# Shaping a nanobody against an mRNA interferase

The starting design is a nanobody that rests against its target, an mRNA interferase, using all three CDR loops and part of its framework. Every structure and change in binding here is computed, not measured.

Target sequence: MSKTIKQIPKRGEIWLVDYNYKPKKGKERDLEIESYIKKIRPSVVVSNDAQNEYDEEIIVVPLSSRGLEIIRPHELLIKKNKENGLDDDSKILFNRLRNIEKDTRLGDERIGVVSKEITKEVKEKLKLVLDLED

Starting nanobody: QVQLVESGGGLVQAGGSLRLSCAASGLTFYTVFVGWFRQAPGKEREFVAAILLGGRLAYADSVKGRFTISRDNSKNTQYLQMNSLKPEDTAVYYCAAALLDGASGLSDILYWGQGTQVTVSS

Numbering runs sequentially along each chain, and residues belong to the nanobody unless marked as the target's. V32, F33 and L52 gather around the target helix carrying I33, Y36 and I37. L53 lies across target strand residues L16 to D18, while R56 forms a salt bridge with target D18.

## 1. L100Y

What happens when a CDR3 leucine becomes tyrosine? The variant ranks far higher and becomes the parent for subsequent mutations. L100 touched target I40, whereas Y100, in a shifted pose, reaches target L16 and I111. The larger ring probably covers this hydrophobic patch better.

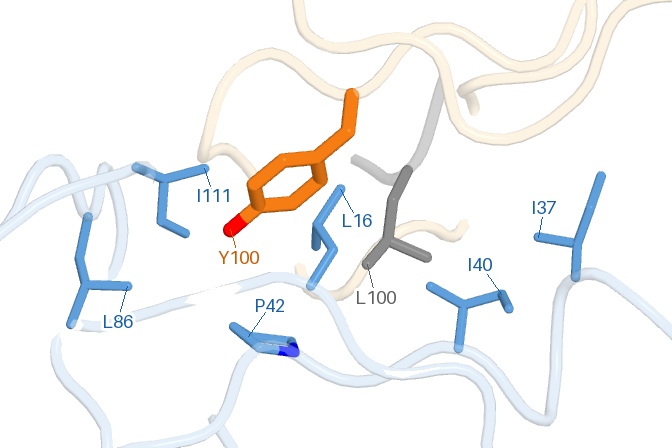
L100Y near target L16, I40 and I111, with the old side chain gray, the new one orange and target residues blue. Throughout, dashed lines are the polar contacts of just the one model drawn; some don't hold up in repeat predictions, and the text doesn't count them.

## 2. L52V+G105Y

How does a smaller CDR2 side chain pair with a larger one in CDR3? The pair ranks far lower. In the parent, L52 leans on target Y36, and G105 grazes target S65 and D88. The variant cannot be placed reliably, so contacts cannot explain the drop.

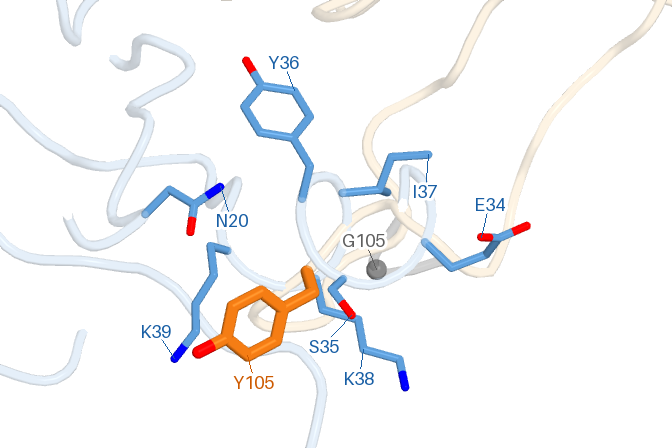
G105Y, overlaid on the parent's pose, near target E34, Y36 and I37.

## 3. L106S

Can serine stand in for this CDR3 leucine? It ranks far lower. The parent's L106 rests against target I40, and the variant has no dependable pose. A small polar side chain may give up hydrophobic support for the interface or the loop itself.

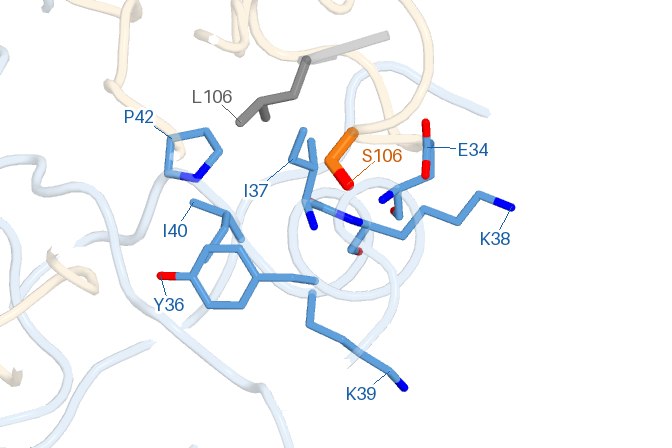
L106S, superimposed on the parent's pose, near target I37 and I40.

## 4. D101S

What if CDR3 gives up a negative charge? This variant ranks higher and is carried forward. D101 only brushed target D87, and S101 has no lasting contact here, so the gain plausibly comes from relieving repulsion between acids.

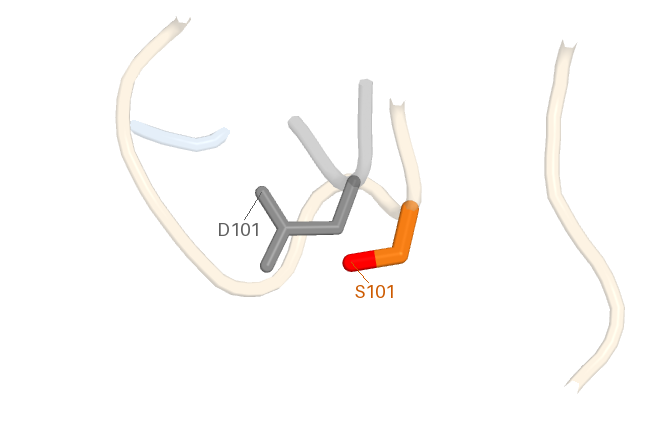
D101S, with no target residue close enough to draw.

## 5. L110H

Does histidine suit the end of CDR3? It ranks far below the parent. L110 sat against target I33, but the more polar histidine finds no stable partner. The pose also moves, and V32 loses its hold on target Y36 and I40.

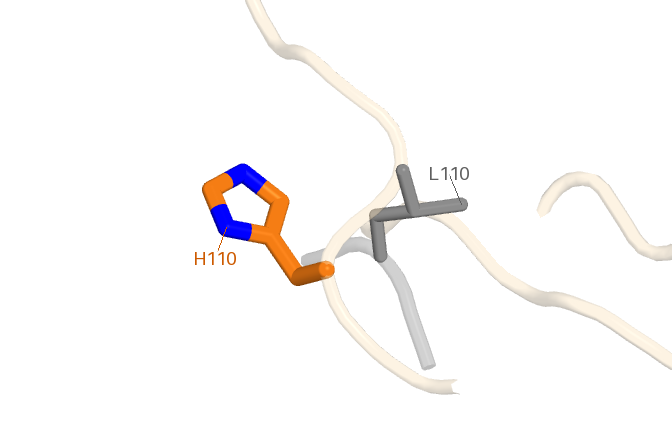
L110H, with the parent overlaid on the new pose and no target residue within drawing range.

## 6. R56K+L110I

What do two conservative mutations do together? They rank lower. In CDR2, K56 loses arginine's contact with target T104, although I110 keeps target I33 and adds I37. V32, L52 and L106 also shed contacts, and neither mutation can be blamed alone.

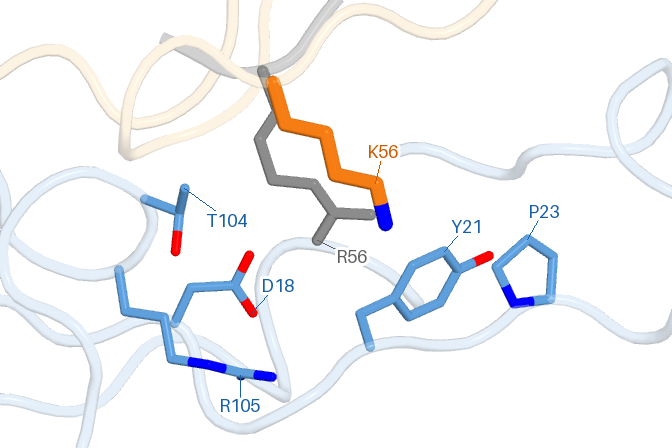
R56K near target D18, T104 and R105.

## 7. F33L

How much does this CDR1 ring matter? Leucine ranks about the same, and the parent keeps F33. Phenylalanine touched target L31 and Y36, while leucine touches target I33 and Y36. Another hydrophobic side chain can apparently do a similar job.

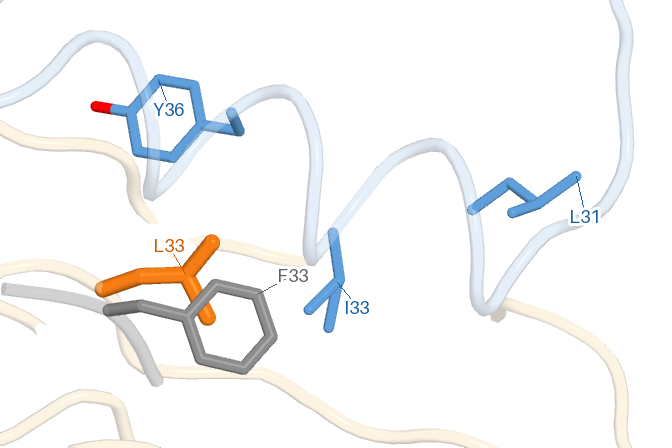
F33L beside target L31, I33 and Y36.

## 8. F29K+A103S

What comes of placing lysine in CDR1 and serine in CDR3? The combination ranks higher and becomes the parent. F29 had no persistent contact, but K29 lies along target E109 and I111 and hydrogen-bonds to the latter's backbone. A103 skimmed target D87, and S103 skims D88 as well.

Lysine's long, positively charged side chain seems suited to this acidic edge. Still, the mutations arrive together and the pose shifts, bringing in a backbone bond between G54 and target L106, so credit remains uncertain.

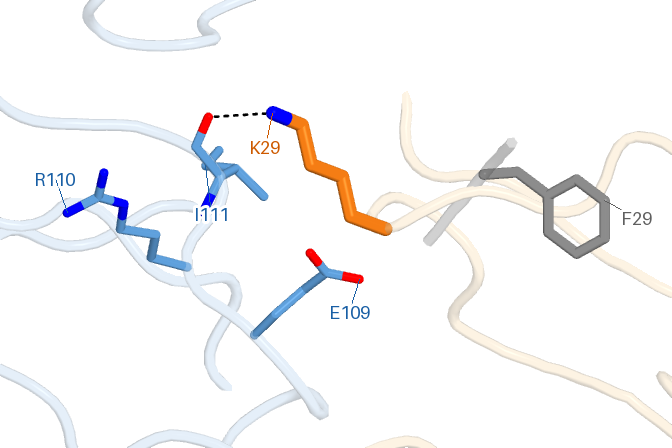
F29K beside target E109, R110 and I111, with the parent overlaid on the new pose.

## 9. F33E+R56G

What if the CDR1 ring becomes an acid while CDR2 loses its arginine? The result ranks far lower. F33's packing against target L31, I33 and Y36 disappears, as does the salt bridge from R56 to target D18. A charge probably fits that hydrophobic surface poorly, though this variant does not isolate it.

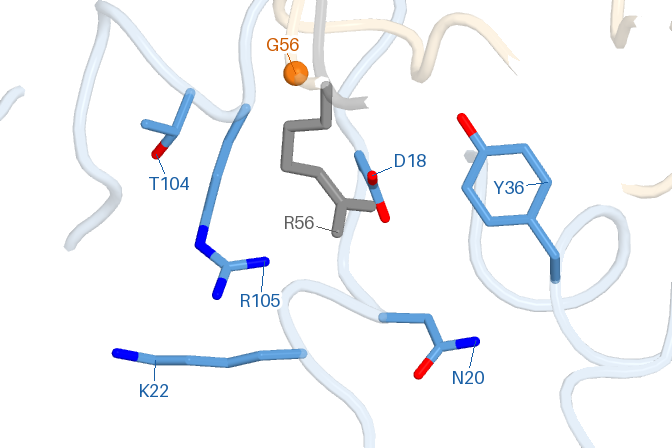
R56G near target D18, T104 and R105.

## 10. V32D+I109A

How do aspartate in CDR1 and alanine in CDR3 fare? Together they rank far lower. V32 touched target I40 and made a backbone hydrogen bond to target Y36, and D32 does neither. A109 scarcely reaches target I37, where isoleucine packed. Both mutations remove hydrophobic surface, which may explain the altered pose.

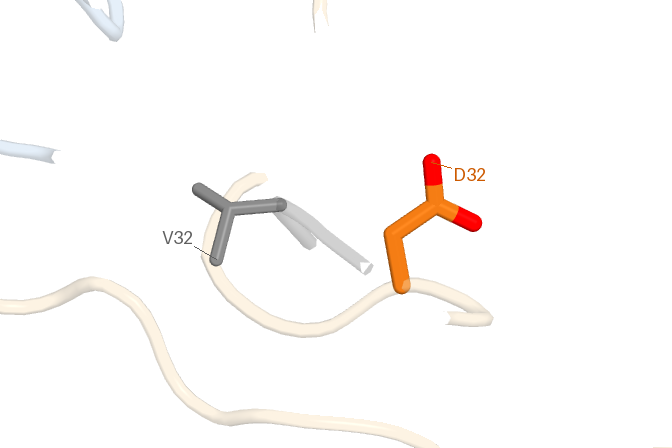
V32D, with the parent superimposed on the new pose and no target residue near enough to show.

## 11. Y100A

What follows from trimming the CDR3 tyrosine to alanine? The variant ranks lower. In this parent, Y100 covers target L16, I40 and P42, none of which alanine holds. This supports the idea that the patch rewards a large ring.

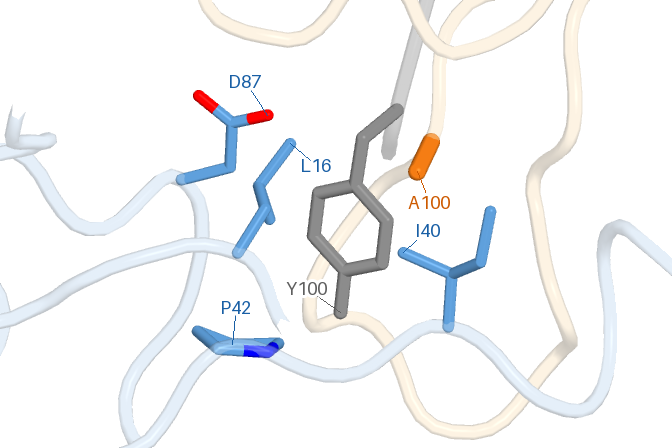
Y100A near target L16, I40 and P42.

## 12. G54D

Can this CDR2 glycine take an acidic side chain? Aspartate ranks lower. It touches target T104 and R105 and bonds through its backbone to target K6, but loses glycine's bond to the backbone of target L106. Glycine may allow a loop shape worth more than the added contacts.

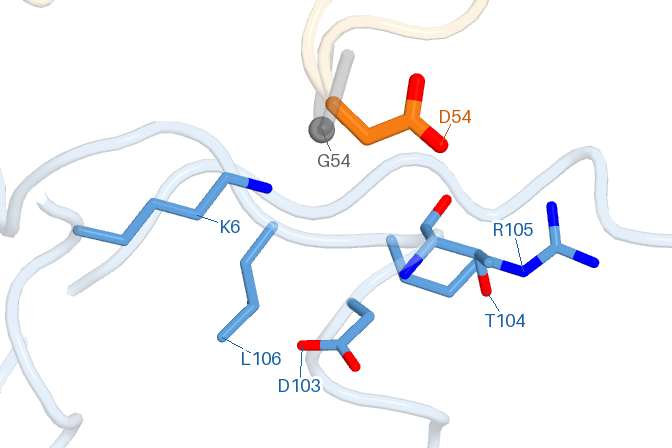
G54D among target K6, T104, R105 and L106.

## 13. Y30S+G54E

What about a longer acid there, with serine in CDR1? This pair also ranks lower. E54 loses the same backbone bond and approaches the negative charge of target D18. S30 gives up tyrosine's hydrogen bond to the backbone of target G85 and only brushes target L16 and I111. Either mutation could contribute.

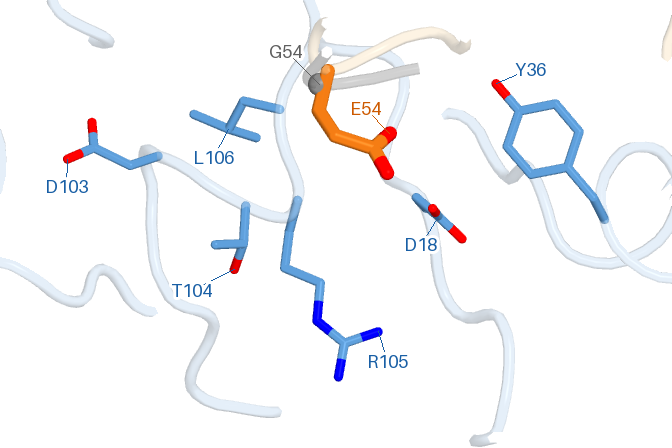
G54E near target D18, T104 and R105.

## 14. Y100R+I109Q

Do long polar side chains suit these CDR3 positions? They rank below the parent. R100 keeps target I40 and bonds to its backbone, but leaves target L16 and P42 and sits near the target's positive R41. Q109 loses target I37. Reduced packing and charge repulsion are both plausible causes.

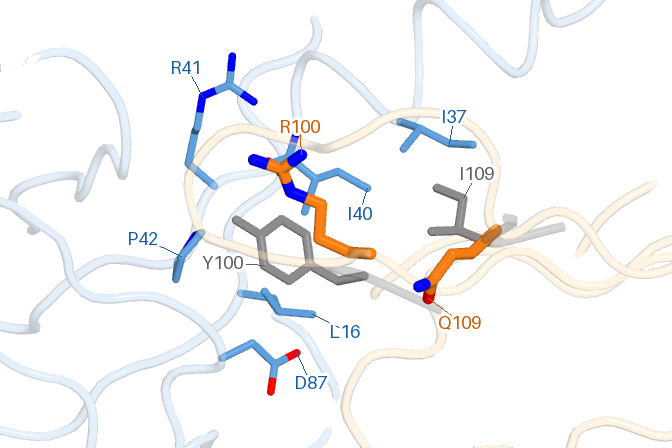
Y100R+I109Q near target L16, I37, I40 and R41.

## 15. L53D+S101I

What if CDR2 gains an acid and CDR3 an isoleucine? The design ranks far lower. D53 abandons leucine's contacts with target L16, V17 and D18 and lies close to the acidic target D108. I101 loses the hydrogen bond that S101 makes to target D87 in this parent. New backbone bonds in the shifted pose apparently fail to compensate.

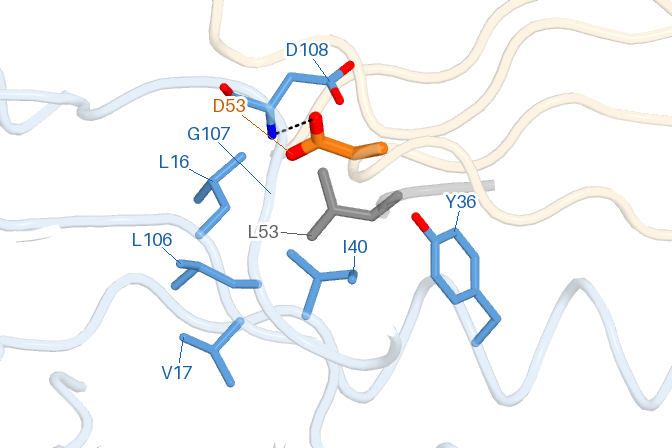
L53D near target L16, V17 and D108.

## 16. R56E

How does reversing a CDR2 charge play out? The ranking is essentially unchanged, and the parent stays. R56 paired with target D18 but sat near the target's positive R105. E56 pairs with target K22 but sits near the negative D18. Each charge seems to meet both attraction and repulsion.

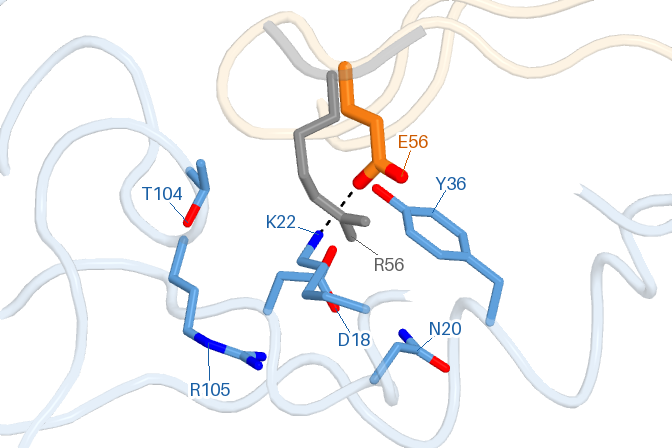
R56E among target D18, K22 and R105.

## What the target wants

The best design is F29K+L100Y+D101S+A103S, from variant 8. It ranks far higher than the start and has a confidently predicted interface.

Final nanobody: QVQLVESGGGLVQAGGSLRLSCAASGLTKYTVFVGWFRQAPGKEREFVAAILLGGRLAYADSVKGRFTISRDNSKNTQYLQMNSLKPEDTAVYYCAAALYSGSSGLSDILYWGQGTQVTVSS

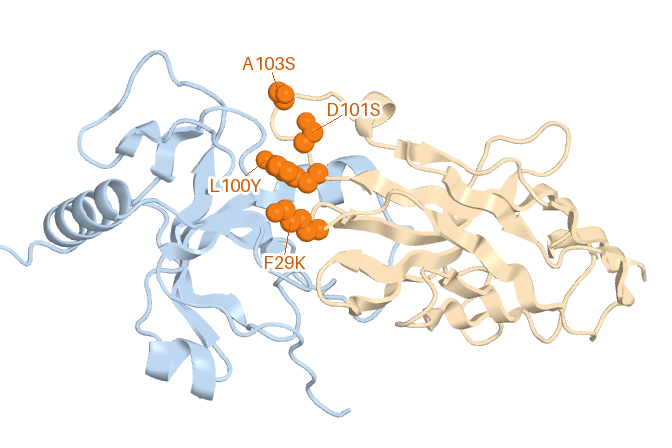
The final complex, with the target pale blue, the nanobody pale orange and mutated side chains as orange spheres.

The predictions favor hydrophobic side chains around the target helix, supplied by V32, F33, L52, L106, I109 and L110, with leucine tolerated at 33. Over the target's strands, they favor tyrosine at 100 and probably leucine at 53. The evidence for positions 32, 52, 53 and 109 comes only from paired mutations.

Around that core, they favor glycine at 54 and serine over aspartate at 101, beside target D87. Less certainly, they favor Y30 and the combination of K29 with S103, while position 56 accepts either charge. They argue against acids at 54 and against replacing the hydrophobic core with small, polar or charged side chains.